Fitting a nanobody to thioredoxin

A methionine sits on a helix just beyond the active-site cysteines of thioredoxin from Mycoplasmatota, and its flexible, nonpolar side chain offers a binder something to gather around. Here that binder is a nanobody, altered step by step, with each variant made from the running best and compared with it. All structures and outcomes are computed predictions, and none is a laboratory measurement.

The target sequence is MTVINSSQEFKKTLEENERVLVDFYADWCGPCKMMAPLFEQASKEVTGVTFAKLNVDVVAEVAQEFQIFSIPTTIAFLKGKMVGQPTPGFMPKEQIIKLANTLKSE

The starting nanobody is QVQLQESGGGLVQPGGSLRLSCAASGLTSDLYLMSWYRQAPGKERELVATTLNRSDYIQYADSVKGRFTISRDNAKNTVSLQMNSLKPEDTAVYYCNLLELRDSTVDEYWGQGTQVTVSS

In silico complex, binder last:
């Protein structure tokens, strides 16, 4: 699990990893707290995808760039480019795994 | 050991309504998320609606927005799903699900499911 603490770390993560799944969260967010252990479990079950977390209160610039207006929100990146649309809201582990696996078919 | 008791399924005509209920017992945490899932024959189980016990957080699948309403009674640890304007595509087994946050882990519990059949 990669923790992104700055805009520079966000860019580096996308540059260094072909397949990235980012969980945009905040510490005050109840559904984020429920999803965090599931996101961690998915990261251990899926190989070849980098799972990262970004606190929107810490890295507000990136959250604003991607127009994160609700949390949790999950965004998938392939070769540094967003794939599909952001997925707002709580996701069970099976959906997190499914989303991560879509990055491996390309 | 959390136990979930579901009720309210049945057979209904298109356009009709049903109300599902799920009561949780044995909770040891003050933060838990209750959800309804459904699974139609030959399809993957999908999240229908979810709510958190400690906020007004509610989430619906796009296919049920405006027709289904999830509600909770925190005093009884009960969640209900009011299903209006039912369609044949809503036919499925509906499952109650509960996630309980304990320390740094989440424990997951499932009800046995209740059949909803919307005749075409």

Residues are numbered sequentially along each chain, without an antibody numbering scheme. The target's methionine is Met34. Its helical neighbours include Gly30, Pro31, Lys33 and Pro37, while a nearby loop presents Gly89, Phe90 and Pro92.

At the outset, the binder's Leu31 and Leu33 (CDR1), Leu52 (CDR2) and Leu101 (CDR3) surround that methionine. Binder Leu33, Tyr57, Gln59 and Leu99 meet target Phe90, with Tyr57 and Gln59 also hydrogen bonding to its backbone. All substitutions below are in the binder.

The first step is Tyr32Asn, and its predicted affinity comes out ahead of the starting design. Both the aromatic ring and the smaller amide only graze target Met34 from CDR1. Binder Leu101, however, gains contact with target Pro37, so the benefit may be indirect, arising from how the loops settle. Asn32 is carried forward.

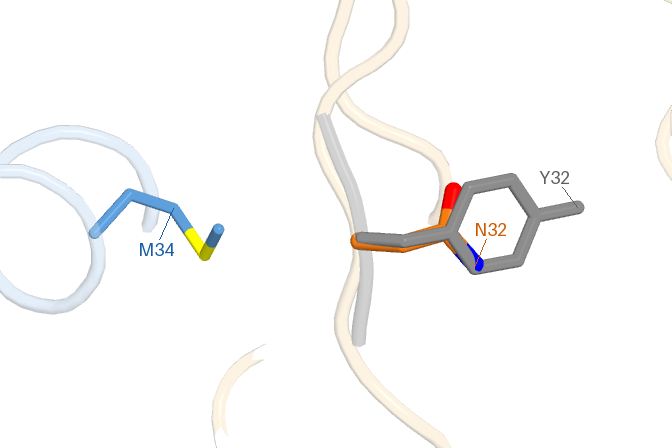
Tyr32Asn beside target Met34, with the old side chain in gray, the new one in orange and target residues in blue. Throughout, dashed lines are the polar contacts of just the one model drawn; the text counts only contacts that most of the models share.

Next comes Leu31Ile/Leu99Asn, which the prediction sums up as much worse. Binder Leu31 had rested against target Lys33 and Met34, and Leu99 against Phe90, but the variant cannot be placed reliably. A polar amide is a plausible misfit beside a phenyl ring, although the two substitutions cannot be judged separately.

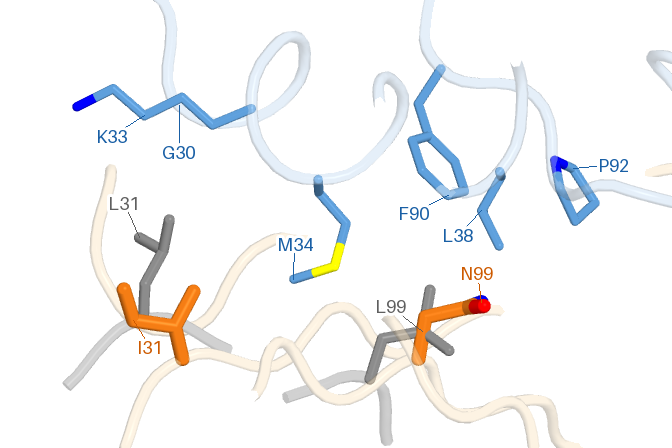
Leu31Ile/Leu99Asn with target Lys33, Met34, Phe90 and their neighbours.

With Leu31Pro/Leu101Ile, the modelled grip on the target loosens greatly. Both positions keep target Met34 but lose Lys33, and binder Tyr57 no longer lies against target Phe90, though Leu99 gains Met34. Proline constrains the backbone and isoleucine branches close to it, so either may keep its loop from fitting the helix.

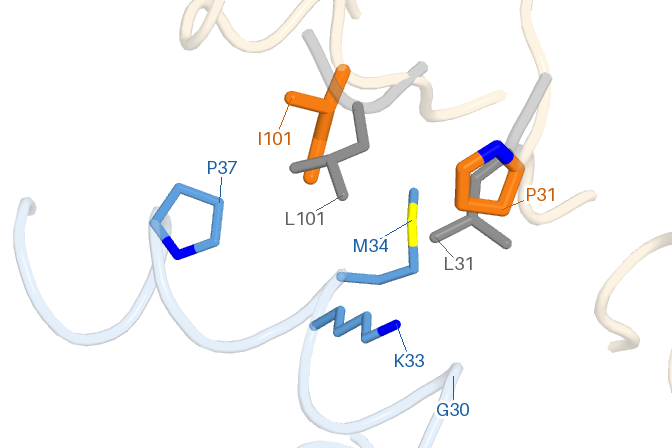
Leu31Pro/Leu101Ile with target Gly30, Lys33, Met34 and Pro37.

For Leu31Tyr/Tyr57Lys, the computed verdict is a severely impaired binder. No dependable binding arrangement emerges. Binder Tyr57 had covered target Pro31 and Phe90, and a flexible, charged lysine is probably a poor replacement for that ring, but the change at position 31 may also contribute.

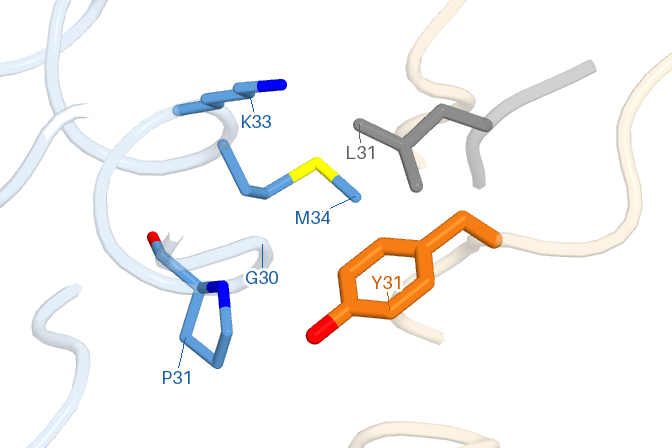
Leu31Tyr, one substitution of the pair, with target Gly30, Pro31, Lys33 and Met34.

In silico, the affinity of Leu99Val/Leu101Ile declines steeply relative to the running best. These CDR3 leucines had together spanned target Phe90, Lys33, Met34 and Pro37, and without them the pose is uncertain. Both replacements are hydrophobic, which suggests that shape and reach matter as well.

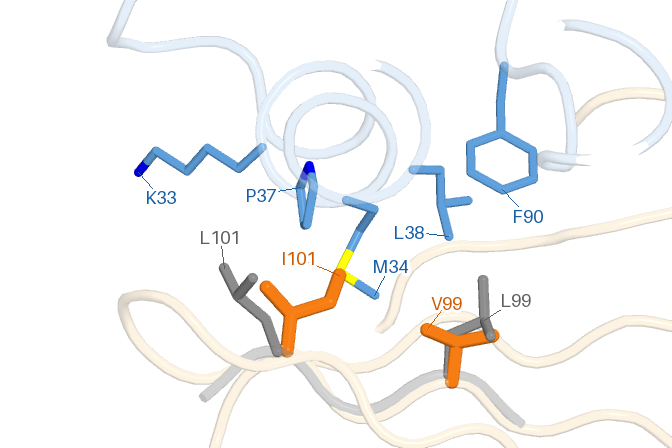
Leu99Val/Leu101Ile, laid onto the earlier design's pose, with target Lys33, Met34, Pro37, Leu38 and Phe90.

The predicted affinity of Leu33Phe comes out far behind the running best. Binder Leu33 had bridged target Met34 and Phe90, whereas the variant finds no convincing placement. A broad, rigid ring may be hard to accommodate between those side chains.

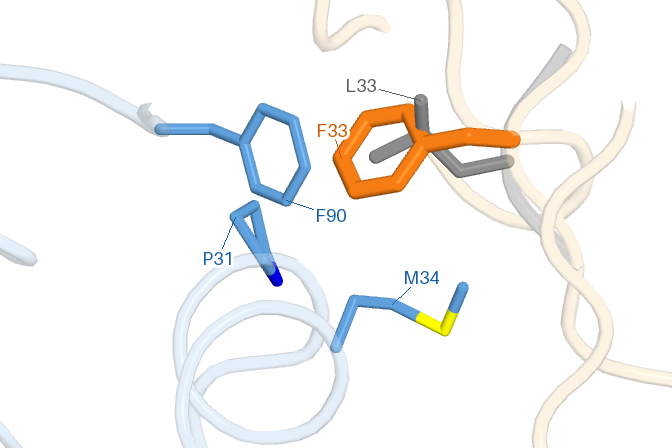
Leu33Phe with target Pro31, Met34 and Phe90.

In a word, the forecast for Leu33Met/Leu52Glu is better. Binder Met33 keeps target Met34 and Phe90 and also reaches Pro31, as a long, pliable chain can. In CDR2, Glu52 retains target Gly30 but gives up Met34, which binder Leu99 and Val106 now touch. Closer nonpolar packing may explain the gain, though neither substitution can claim it alone. Both enter the running best.

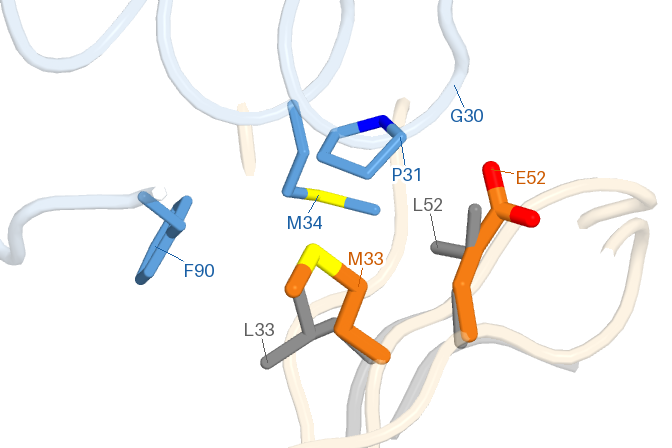
Leu33Met/Leu52Glu with target Gly30, Pro31, Met34 and Phe90.

The predicted hold of Leu31Tyr/Met33Phe slackens sharply. Binder Tyr31 trades target Lys33 and Met34 for Gly30, hydrogen bonding to its backbone, while Phe33 keeps the methionine's partners. Elsewhere, binder Tyr57 loses its hydrogen bond to target Phe90, Glu52 leaves Gly30, and Glu108 approaches the similarly charged target Glu94. The added bulk may shift the whole interface.

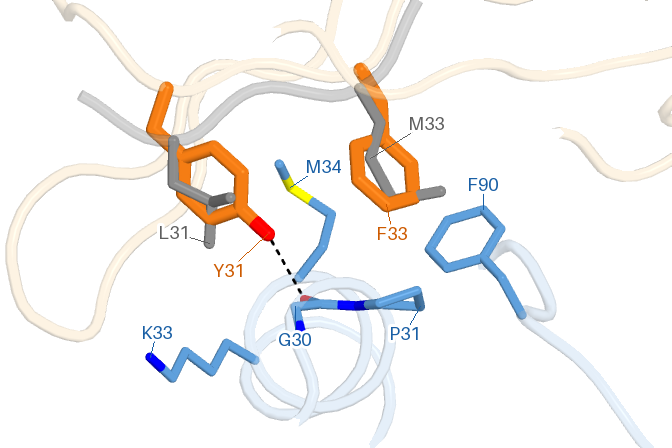
Leu31Tyr/Met33Phe with target Gly30, Pro31, Lys33, Met34 and Phe90.

On Leu31Tyr/Glu100Gly, the modelled verdict is a greatly weakened binder. Binder Tyr31 loses target Lys33, keeps Met34 and hydrogen bonds to the Gly30 backbone, while Glu52 moves from target Gly30 to Pro31. Position 100 only brushes Met34 before and after. These contacts hardly explain the loss, although glycine could make CDR3 too mobile.

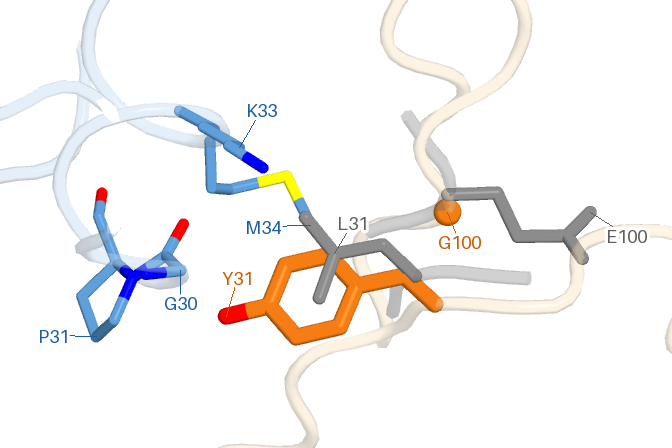
Leu31Tyr/Glu100Gly with target Gly30, Pro31, Lys33 and Met34.

Computed affinity falls far below the running best with Ser29Ala/Met33Phe. Binder Ser29, in CDR1, had no lasting target contact, whereas Met33 touched target Pro31, Met34 and Phe90. The variant's pose is unresolved, and the earlier results make phenylalanine the likelier cause.

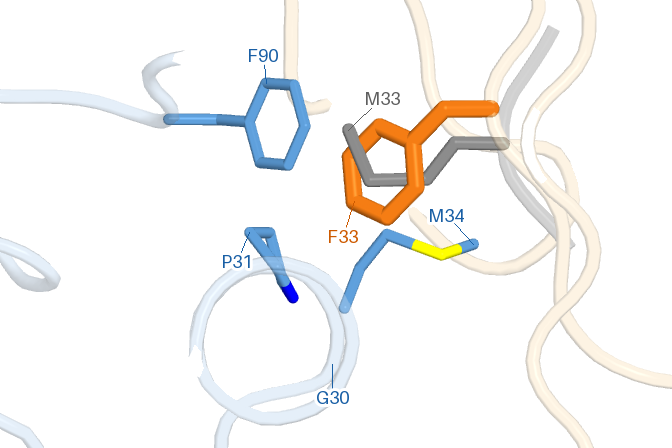
Met33Phe with target Pro31, Met34, Phe90 and nearby Gly30.

Set against the running best, Leu31Tyr/Asp56Arg comes out about even in predicted affinity. Binder Tyr31 again exchanges target Lys33 for Gly30 and its backbone hydrogen bond, keeping Met34. Binder Glu52 shifts to target Pro31, and Val106 gains Leu38. Position 56, in CDR2, stays clear of the target with either charge. Tyrosine can evidently be accommodated, but the pair is not retained.

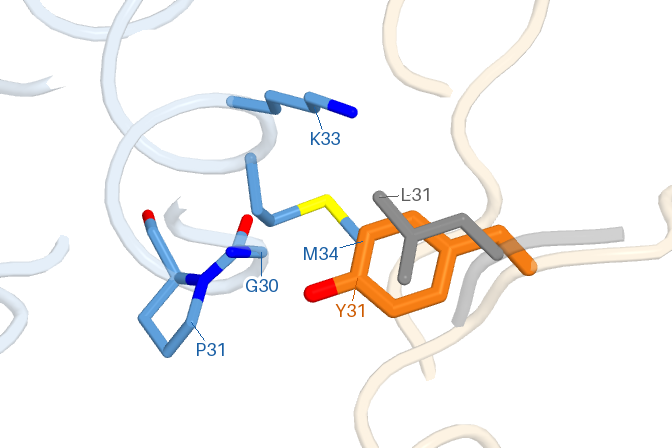
Leu31Tyr with target Gly30, Pro31, Lys33 and Met34.

The prediction for Met33Phe/Ser104Glu is, in a word, worse. Binder Phe33 touches target Pro31, Met34 and Phe90 just as methionine did, and CDR3 position 104 still only skims target Pro37. Binder Val106 even gains target Leu38. The contacts leave the decline unexplained, but it fits the poor showing of every Phe33 variant so far.

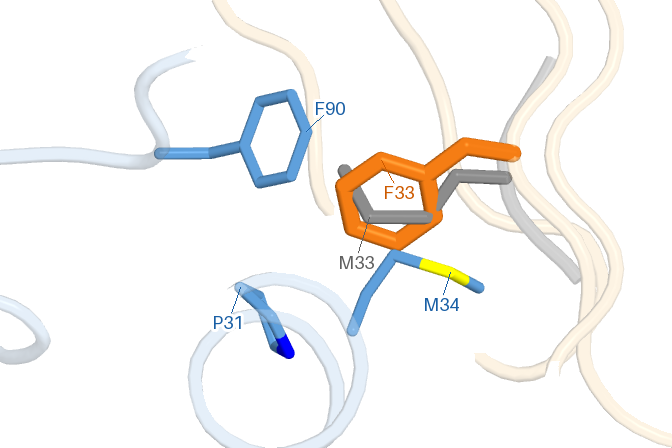
Met33Phe with target Pro31, Met34 and Phe90.

With Leu31Tyr/Ser55Gly, the predicted grip tightens. Binder Tyr31 lies against target Gly30 and Met34, giving up Lys33 and making no hydrogen bond this time, and Glu52 withdraws from Gly30. Neither serine nor glycine at position 55 holds the target, but glycine may let CDR2 relax beside the new ring. Given tyrosine's mixed results, the credit belongs to the pair, and both are carried forward.

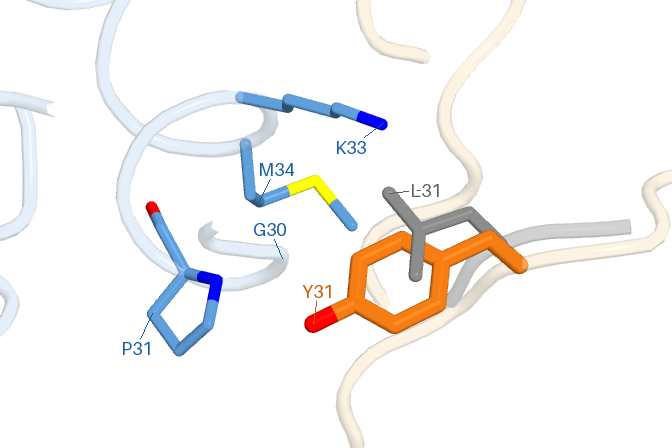
Leu31Tyr beside target Gly30 and Met34, with Pro31 and Lys33 nearby.

The computed verdict on Tyr31Ile/Leu101Ile is a much poorer binder. Binder Ile31 loses target Gly30 and scarcely reaches Met34, while Ile101 preserves the leucine's contacts with Lys33 and Met34. The visible loss is at position 31, but Ile101 has accompanied large declines before and may share the blame.

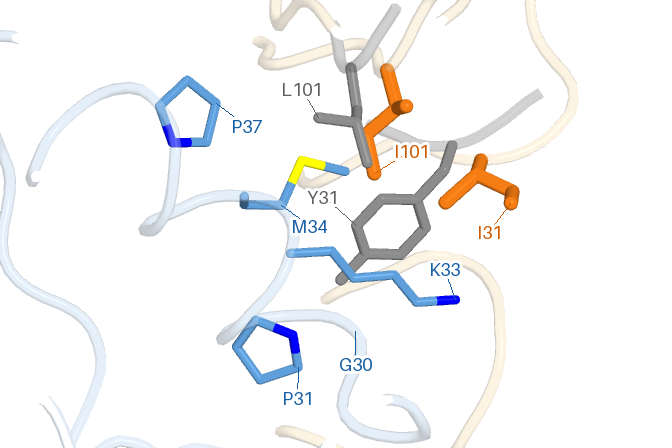
Tyr31Ile/Leu101Ile with target Gly30, Pro31, Lys33, Met34 and Pro37.

In silico, Val106Phe loses a great deal of affinity relative to the running best. In CDR3, valine had nestled against target Met34 and Pro37. Phenylalanine keeps Pro37 but exchanges Met34 for Leu38, suggesting that the larger side chain cannot tuck into the same space.

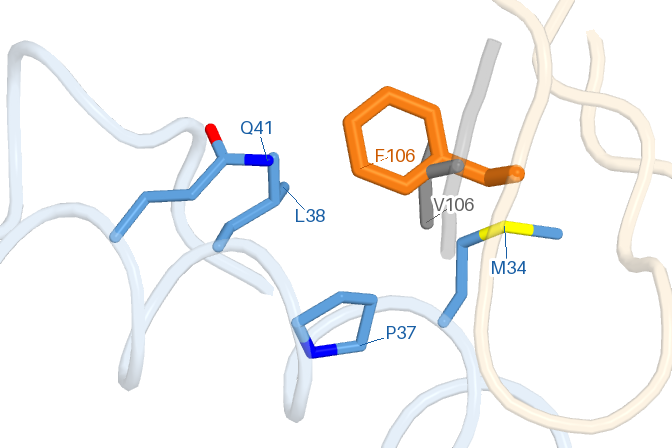
Val106Phe with target Met34, Pro37, Leu38 and Gln41.

The expected affinity of Gln59Thr/Leu99Tyr trails the running best by a wide margin. The shorter Thr59, in CDR2, loses target Gly89 and Phe90, including the backbone hydrogen bond. Binder Tyr99 adds target Leu38 to Met34 and Phe90, but Val106 loses Met34. Lost reach and added crowding could both matter, and small gains at binder Tyr31 and Glu52 do not compensate.

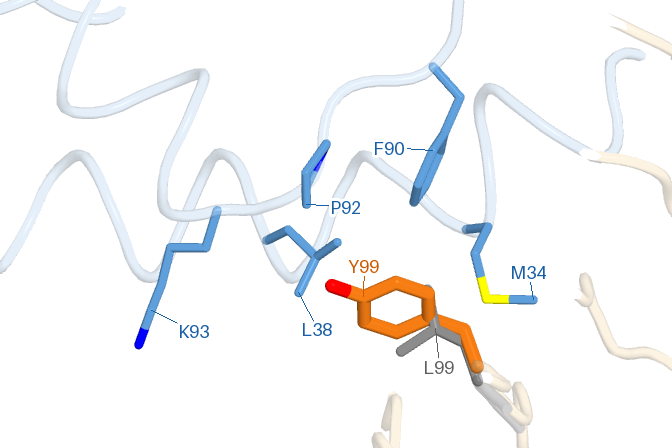
Leu99Tyr with target Met34, Leu38, Phe90, Pro92 and Lys93.

Leu99Val is best summed up as much worse in the prediction. Binder Val99 still meets target Met34 and Phe90 and adds Leu38. Binder Tyr31 gains a hydrogen bond to target Gly30, and Arg45 a salt bridge to target Glu94. Yet binder Gln59 loses its packing against Phe90, and Leu101 leaves Lys33. The shorter side chain seems to reseat the nanobody less favorably, despite the new polar contacts.

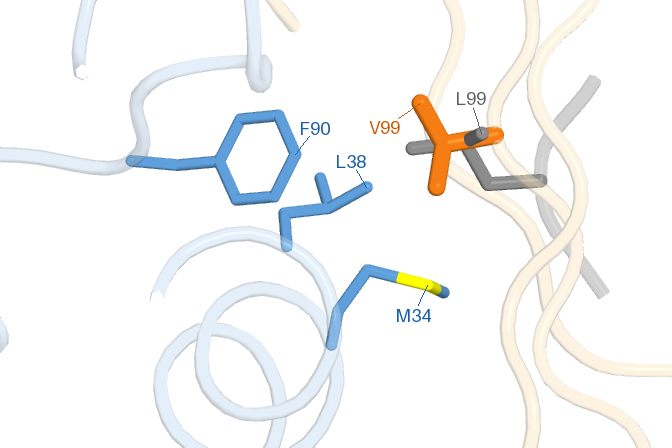
Leu99Val with target Met34, Leu38 and Phe90.

With Tyr57Ile, the modelled grip loosens drastically. Isoleucine keeps target Pro31, which binder Glu52 now also touches, but loses both the packing against Phe90 and the hydrogen bond to its backbone. Tyrosine's ring and hydroxyl appear to do work that an aliphatic side chain cannot.

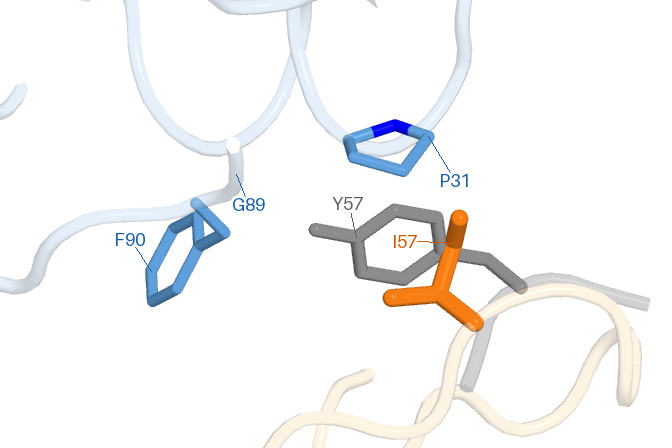
Tyr57Ile with target Pro31, Gly89 and Phe90.

The best design overall therefore carries Leu31Tyr/Tyr32Asn/Leu33Met/Leu52Glu/Ser55Gly. It is predicted to bind far better than the starting nanobody, and its interface is modelled with confidence.

Its sequence is QVQLQESGGGLVQPGGSLRLSCAASGLTSDYNMMSWYRQAPGKERELVATTENRGDYIQYADSVKGRFTISRDNAKNTVSLQMNSLKPEDTAVYYCNLLELRDSTVDEYWGQGTQVTVSS

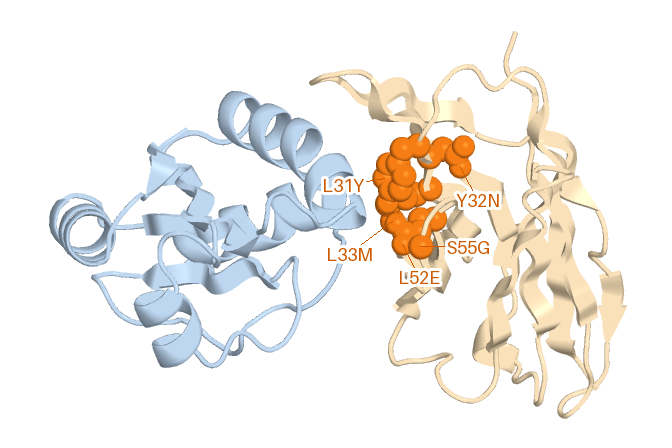
The final complex, with the target in pale blue, the binder in pale orange and the side chains that differ from the start as orange spheres.

The predictions favor a closely fitted, largely nonpolar surface around target Met34 and Phe90. At binder position 33, a flexible methionine spans both and reaches target Pro31. CDR3 does best among the variants tried with leucines at 99 and 101 and a compact valine at 106. Tyrosine at binder position 31 covers target Gly30 and Met34, but its benefit appears only together with Gly55. At the edges, the favored design has Asn32 and Glu52.

Along the target's Phe90 loop, the predictions favor binder Tyr57 and Gln59, which combine packing with hydrogen bonds to the target backbone. The framework adds Tyr37 against target Pro92 and a salt bridge from Glu44 to target Lys98, although neither position is varied here.

The clearest things to avoid, each predicted to be costly on its own, are phenylalanine at binder position 33 or 106, valine at 99 and isoleucine at 57. Isoleucine or proline at 31, isoleucine at 101 and threonine at 59 are suspect, but are seen only in pairs. Throughout, the predictions favor side chains of suitable shape and reach around the target's methionine and phenylalanine over added bulk or extra contacts at the rim.